The target is a FAS1 domain-containing protein from Lysobacter enzymogenes.

Target sequence: MNANQNSARPALNLADIASSNGSFNVFLQAIDKAGLKELLSGAGPYTILAPTDAAFERLPAGKLDELFKPENKRELADIVNYHVIKGRRTSTQLSKWLSARTANGQEAAIEYSDDKLTIDGATMTSRDMDSSNGILHGIDKVNIPAAAAEKQG

Starting binder sequence: QYRYYLLYRFLYPLFTERYYAALQEEDPEEREFQLRQILRYRPRYYRRFRRNPRLFRRYRRRYYRQNQ

The predicted pose of the binder on its target:
Amino acid sequence: MNANQNSARPALNLADIASSNGSFNVFLQAIDKAGLKELLSGAGPYTILAPTDAAFERLPAGKLDELFKPENKRELADIVNYHVIKGRRTSTQLSKWLSARTANGQEAAIEYSDDKLTIDGATMTSRDMDSSNGILHGIDKVNIPAAAAEKQG
Amino acid sequence: QYRYYLLYRFLYPLFTERYYAALQEEDPEEREFQLRQILRYRPRYYRRFRRNPRLFRRYRRRYYRQNQ
């Protein structure tokens, strides 16, 4: 028995760890339909805030089916990118930020109190799943980017 | 002078920690973004306390009671 198996843990990428987890099947489908598979298999590094399958069930009836229509691919990609942060960001690092700049170009507010970490109101329920090209965090809500008009002051 | 110290220590308790965390960012664009977020943060009661010292004295008393 030696520790080199832990220290040399192979470079499983974000795609490998997300698929093997079993909780992110709908999010993986969303990434595929948005044409963004390179987020998971590319060089990165990225931090992925992956909603669980249960999080997707909380969307209004019909919303997921609508987003998965080919004509809504751009909107779906905006949503997927709103769950992506550049770089390897641990939950501890994120907890020190007031907001994260997402790949969608919008900011997501971060709150941390009493060991509860939220990103745009979504609670991080599984944290710091490390990989060769980034970090995966599970969240309990699908974050929908706000319309630009609502944020314009 | 003491009311400014109390405002920073209590109303912005993570300022120093967040400031140094931002300075540790290696990517200059990310560092700039994080510093800007900290500098845009305005404690809700800061300006009010400066304009009304009586509120600051009341707040100070509650602060010390809560942090025993």

All structures and binding effects described here are computed rather than measured.

Is mutating the binder's isoleucine 38 to valine predicted to weaken or strengthen its grip? Neither: the grip is essentially unchanged. The starting binder has no reliably modelled position on the target, and the smaller Val38, in the second helix, only grazes the target's Leu98. The starting sequence remains the best design so far.

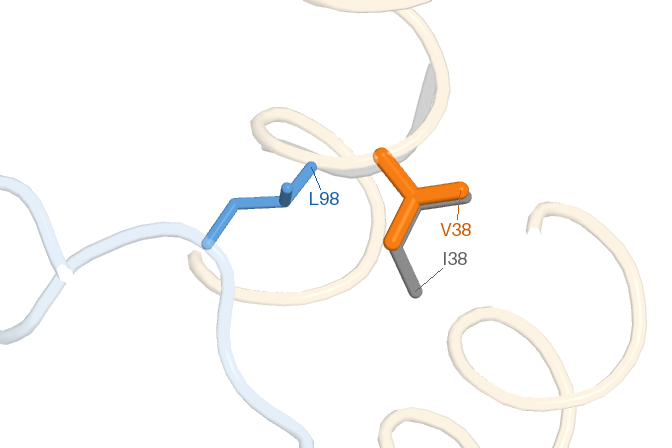
Isoleucine 38 to valine near the target's Leu98, with the old side chain gray, the new one orange and target residues blue. The close-ups each come from a single predicted structure, whose polar contacts are dashed; some don't hold up in repeat predictions, and the text doesn't count them.

Consider tyrosine 45 to phenylalanine: does predicted binding drop? No, it holds steady. This second-helix mutation removes a hydroxyl and keeps the ring. The binder's placement is uncertain either way, so no contact can be assigned, and the mutation is not kept.

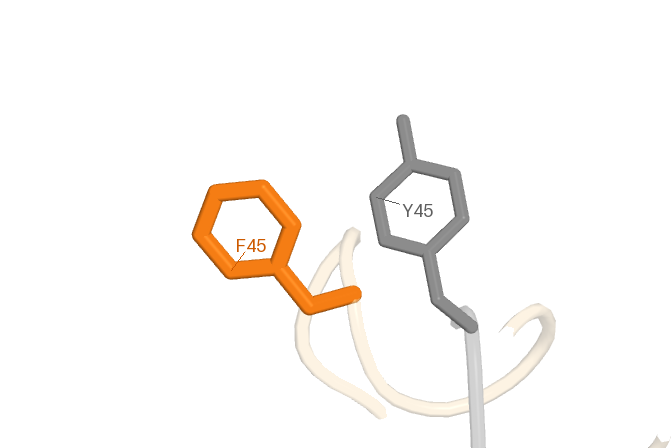
Tyrosine 45 to phenylalanine, with no target residue close enough to draw.

Suppose we mutate glutamate 25 to aspartate. Is binding predicted to fall? No, it should stay level. The side chain, in the loop between the first two helices, gets shorter but stays negative. The binder still finds no definite placement, and Glu25 stays.

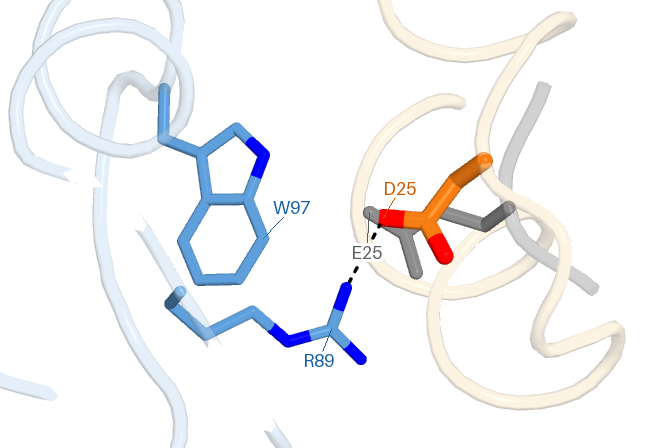
Glutamate 25 to aspartate, with the target's Arg89 and Trp97.

What is the expected effect of glutamate 29 to lysine? It is expected to diminish binding. This reverses a charge in the second helix of an already strongly positive binder. Neither version docks reliably, so no contact explains the decline, and the candidate is dropped.

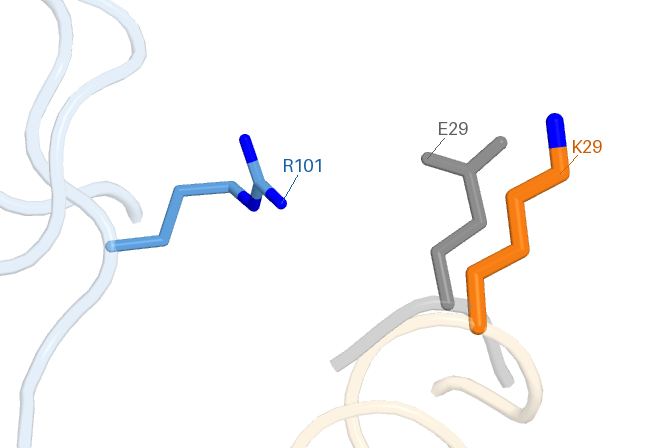
Glutamate 29 to lysine, with the target's Arg101.

In what direction, if any, would glutamine 34 to isoleucine move predicted binding? Downward. A branched hydrocarbon replaces an amide in the second helix, giving up the ability to form side-chain hydrogen bonds. With both placements uncertain, we cannot say whether that is the cause. Gln34 stays.

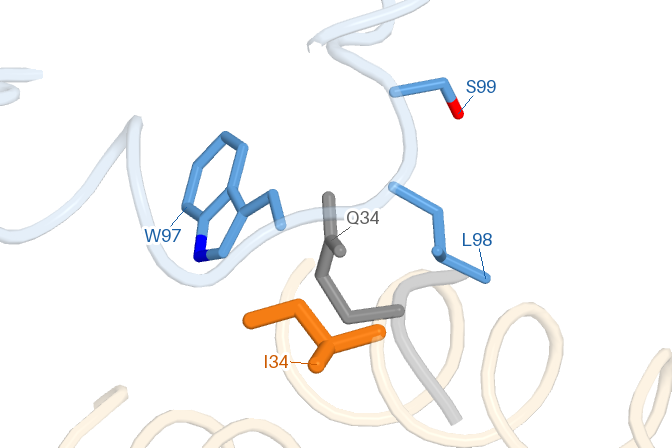
Glutamine 34 to isoleucine, with the target's Trp97, Leu98 and Ser99.

Would phenylalanine 33 to glycine loosen or tighten the modelled grip? It loosens it. Glycine removes a large nonpolar surface from the second helix and tends to destabilize helices. Either could matter, though there are no dependable contacts to consult. The starting sequence is still the best design so far.

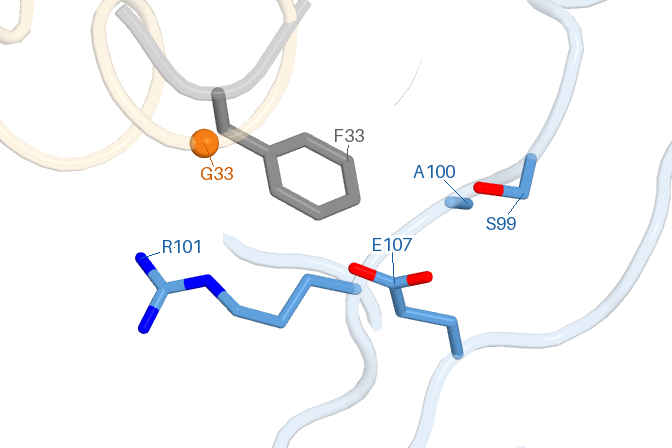
Phenylalanine 33 to glycine, with the target's Ser99, Ala100, Arg101 and Glu107.

Take arginine 40 to glutamate: does computed binding decline? No, it stays about the same. This second-helix charge reversal leaves the binder as unsettled as before, so it says little about what a docked binder would need here. It is not carried forward.

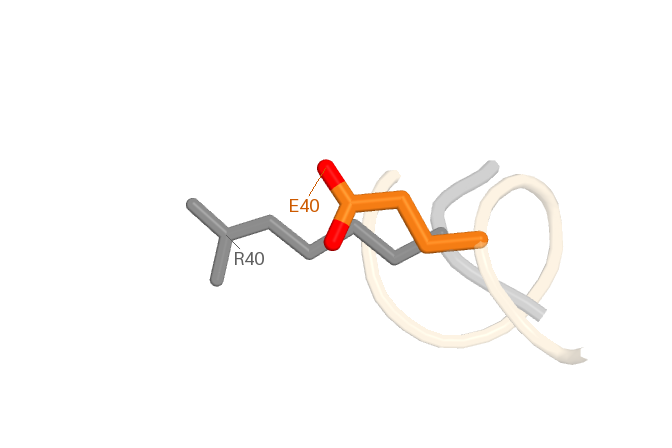
Arginine 40 to glutamate, with no target residue near enough to show.

Assume we introduce arginine 18 to isoleucine. Is binding predicted to drop? No, it is predicted to rise. Where the binder had no clear placement, Ile18 in its first helix now rests against Leu98, in a target loop. A compact nonpolar side chain probably suits that leucine better than a long, charged one. This candidate becomes the best design so far.

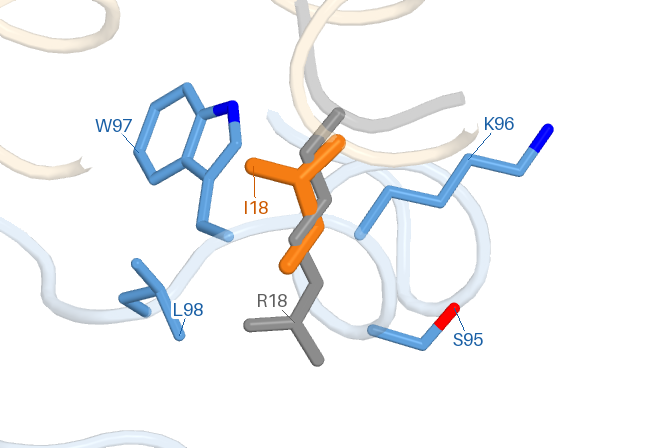
Arginine 18 to isoleucine, with the target's Ser95, Lys96, Trp97 and Leu98.

What should we expect from glutamate 25 to phenylalanine? Greatly diminished binding is predicted. In the best design so far, Glu25 forms a salt bridge with the target's Arg89. Phenylalanine cannot pair with that charge, and the binder loses its defined placement. The bridge likely helps anchor it, so Glu25 is retained.

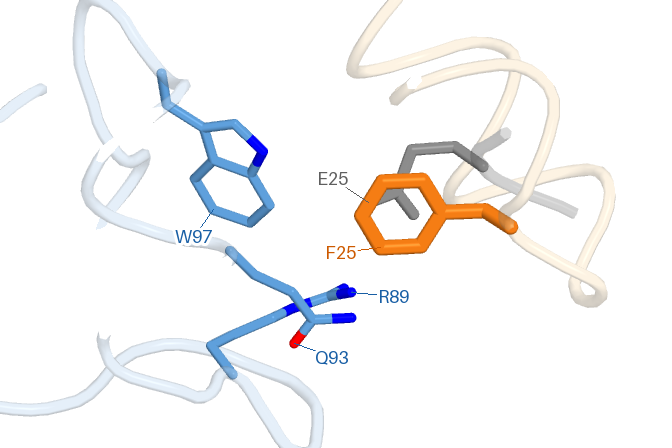
Glutamate 25 to phenylalanine, with the target's Arg89, Gln93 and Trp97.

Which way, if at all, does glutamine 37 to methionine move predicted binding? Sharply upward. Gln37, in the second helix, makes a hydrogen bond to the target's Ser99, whereas Met37 lies against both Ser99 and Glu107, on the target's strands. Other contacts appear too: the binder's Ile18 reaches the target's Lys96, its Phe33 meets Ser99, and its Arg58 forms a backbone-to-backbone hydrogen bond with Asp114. Flexible, nonpolar methionine seems to let the whole binder settle more closely, outweighing the lost bond. The best design so far now carries Ile18 and Met37.

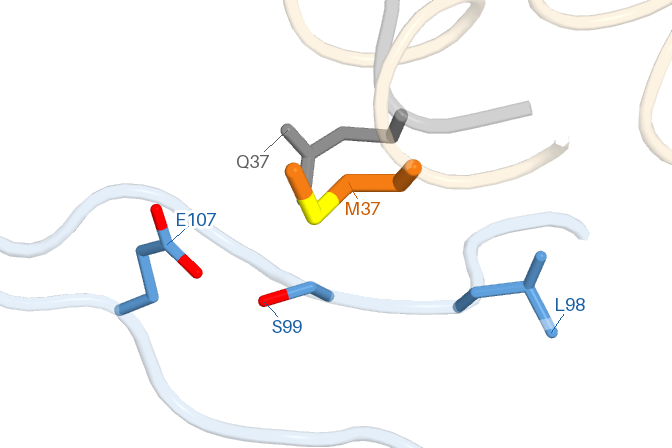
Glutamine 37 to methionine, with the target's Leu98, Ser99 and Glu107.

Does tyrosine 59 to glutamine weaken or strengthen the predicted hold? It weakens it greatly. Tyr59, in the third helix, forms a hydrogen bond with the target's Glu111 and leans on Ser113, while Gln59 keeps no lasting contact. The binder's Arg58 also lets go of the target's Asp114, and its Arg62 loses a salt bridge to Asp115. The tyrosine's reach and ring appear to brace this whole end of the interface, and it stays.

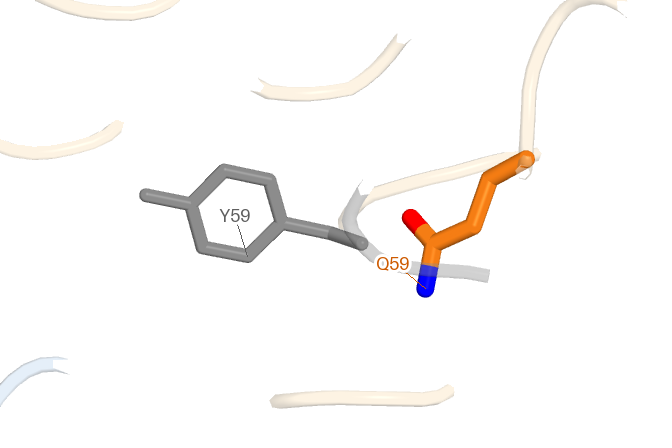
Tyrosine 59 to glutamine, with the old binder laid onto the new pose and no target residue close enough to draw.

Now judge isoleucine 18 to arginine: does modelled binding drop? Yes, steeply. Ile18 sits against the target's Lys96 and Leu98, and restoring arginine leaves the binder unsettled even with Met37 present. A positive charge is plausibly unwelcome beside a lysine and a leucine. Ile18 is kept.

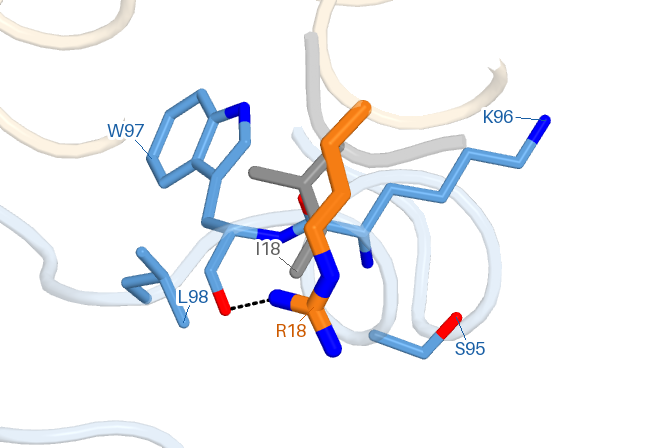
Isoleucine 18 to arginine, with the target's Ser95, Lys96, Trp97 and Leu98.

Suppose we change arginine 62 to aspartate. Is binding predicted to fall? Yes, by a large margin. Arg62, in the loop after the third helix, lies against the target's Asp115 and forms a salt bridge with it. Aspartate would turn that attraction into repulsion, which may be why the binder no longer docks reliably. The mutation is discarded.

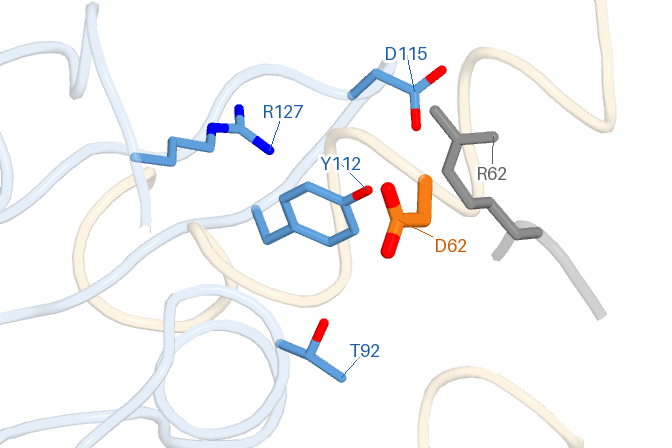
Arginine 62 to aspartate, with the variant laid onto the earlier design's pose beside the target's Thr92, Tyr112, Asp115 and Arg127.

What is the expected effect of isoleucine 38 to valine, this time alongside Ile18 and Met37? Binding is expected to diminish greatly. Ile38 only brushes the target's Leu98, yet with valine the placement becomes uncertain. So faint a contact does not explain the loss, and Ile38 stays. The same mutation was neutral in the starting binder, perhaps because there was no settled interface to disturb.

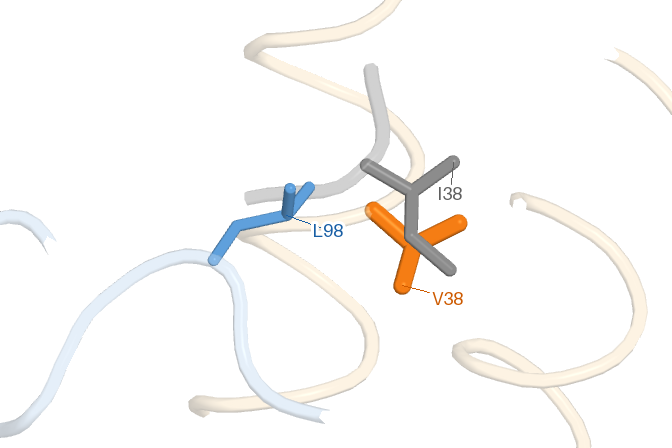
Isoleucine 38 to valine, with the target's Leu98.

In what direction would tyrosine 45 to glutamine shift computed binding, if at all? Far downward. The ring of Tyr45 presses on the target's Leu98, and with glutamine no dependable placement remains. A broad aromatic face probably covers leucine better than a polar amide does. The earlier, neutral phenylalanine fits that reading, though it was tried in an unsettled binder. Tyr45 is retained.

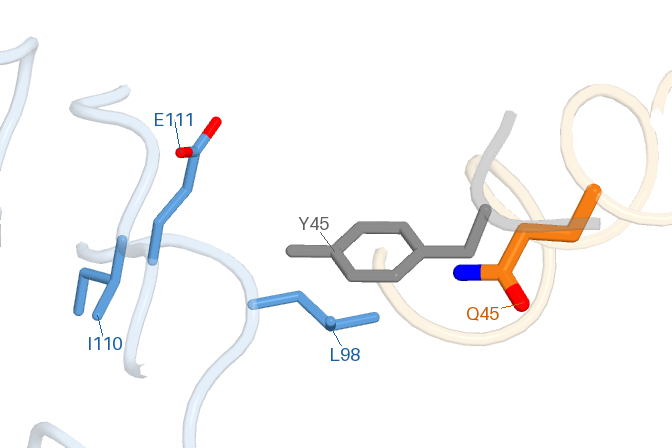
Tyrosine 45 to glutamine, with the target's Leu98, Ile110 and Glu111.

Is glutamate 17 to arginine predicted to loosen or tighten the grip? It loosens it considerably. Glu17, in the first helix, lies against the target's Lys96, while the Arg17 candidate has no clear docking position. Putting a positive charge next to that lysine is the likely problem. The best design so far is unchanged.

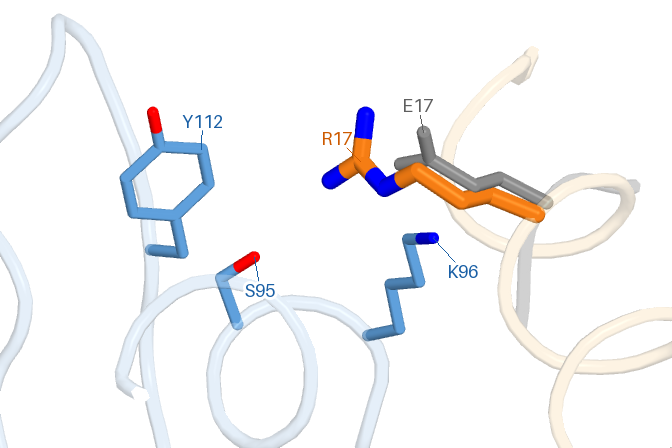
Glutamate 17 to arginine, with the target's Ser95, Lys96 and Tyr112.

Consider isoleucine 18 to aspartate: does predicted binding go down? Yes, a long way. Aspartate might seem a match for the target's Lys96, but Ile18's contacts with Lys96 and Leu98 give way to an uncertain placement. Since both charges fare poorly here, the position seems to need nonpolar bulk. Ile18 stays.

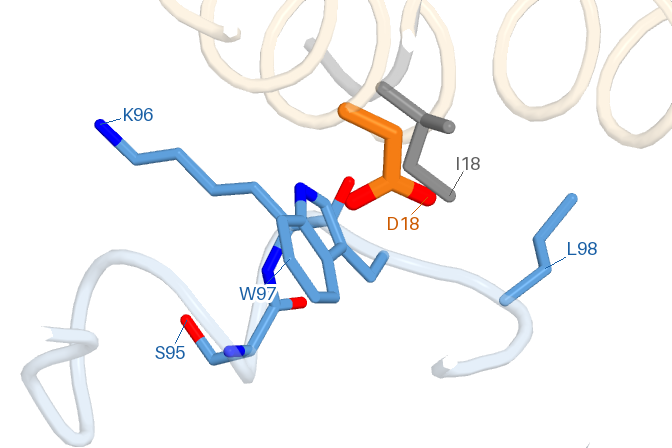
Isoleucine 18 to aspartate, with the variant laid onto the earlier design's pose beside the target's Ser95, Lys96, Trp97 and Leu98.

Assume we mutate glutamine 66 to arginine. Is binding predicted to drop? Yes, it is predicted to drop sharply. Gln66, in the binder's tail, has no persistent contact, whereas Arg66 forms a hydrogen bond with the target's Tyr112. That contact does not account for the decline, and it shows that an added bond need not improve a design. The mutation is not kept.

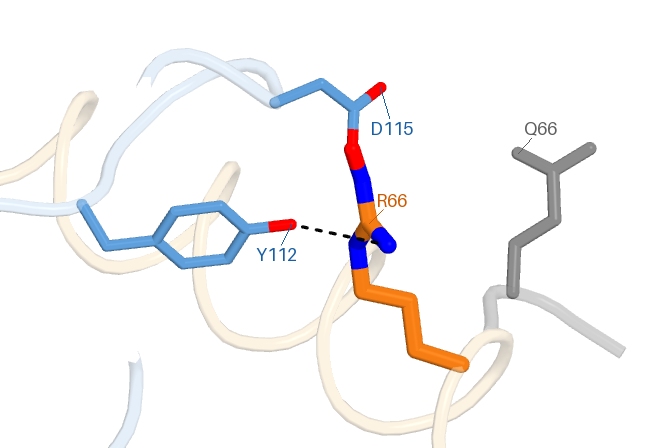
Glutamine 66 to arginine, with the old binder laid onto the new pose beside the target's Tyr112 and Asp115.

The best design overall combines arginine 18 to isoleucine with glutamine 37 to methionine. It is predicted to bind far better than the starting sequence, with a confidently modelled interface.

Final binder sequence: QYRYYLLYRFLYPLFTEIYYAALQEEDPEEREFQLRMILRYRPRYYRRFRRNPRLFRRYRRRYYRQNQ

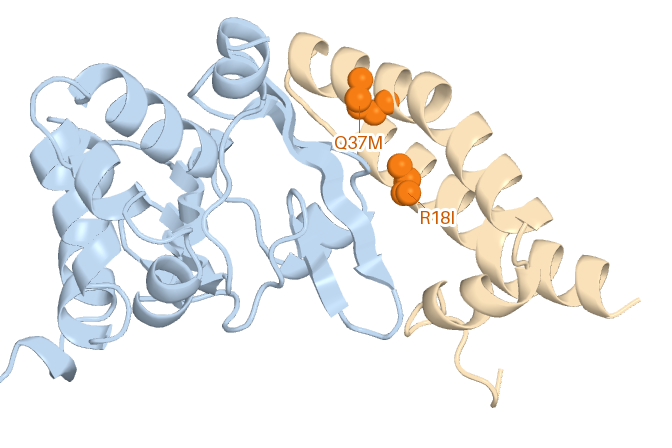
The whole final complex, with the target pale blue, the binder pale orange and the side chains that differ from the start as orange spheres.

The predictions favor a binder that surrounds the target's Leu98 with nonpolar and aromatic side chains. The binder's Ile18 and Tyr45 have the clearest support, and Phe15 and Tyr41 join them, although neither was mutated. Isoleucine is also preferred to valine at binder position 38. Over the target's Ser99 and Glu107, the predictions favor methionine at binder position 37, with Phe33 lying alongside. The binder's Gln34 rests on the target's Trp97 and forms a hydrogen bond with the backbone of Ser99.

Around that core, the predictions favor complementary charges: the binder's Glu17 beside the target's Lys96, Glu25 with Arg89, and Arg62 with Asp115. The binder's Tyr59 appears to secure the far end by reaching the target's Glu111 and Ser113. Further salt bridges link the binder's Glu30, Arg40 and Arg48 to the target's Arg101, Glu107 and Glu111, respectively, but these were not tested in the docked design.

The predictions argue against either charge at binder position 18, glutamine in place of Tyr45 or Tyr59, reversing the charge at 17 or 62, replacing Glu25 with phenylalanine, and arginine at 66.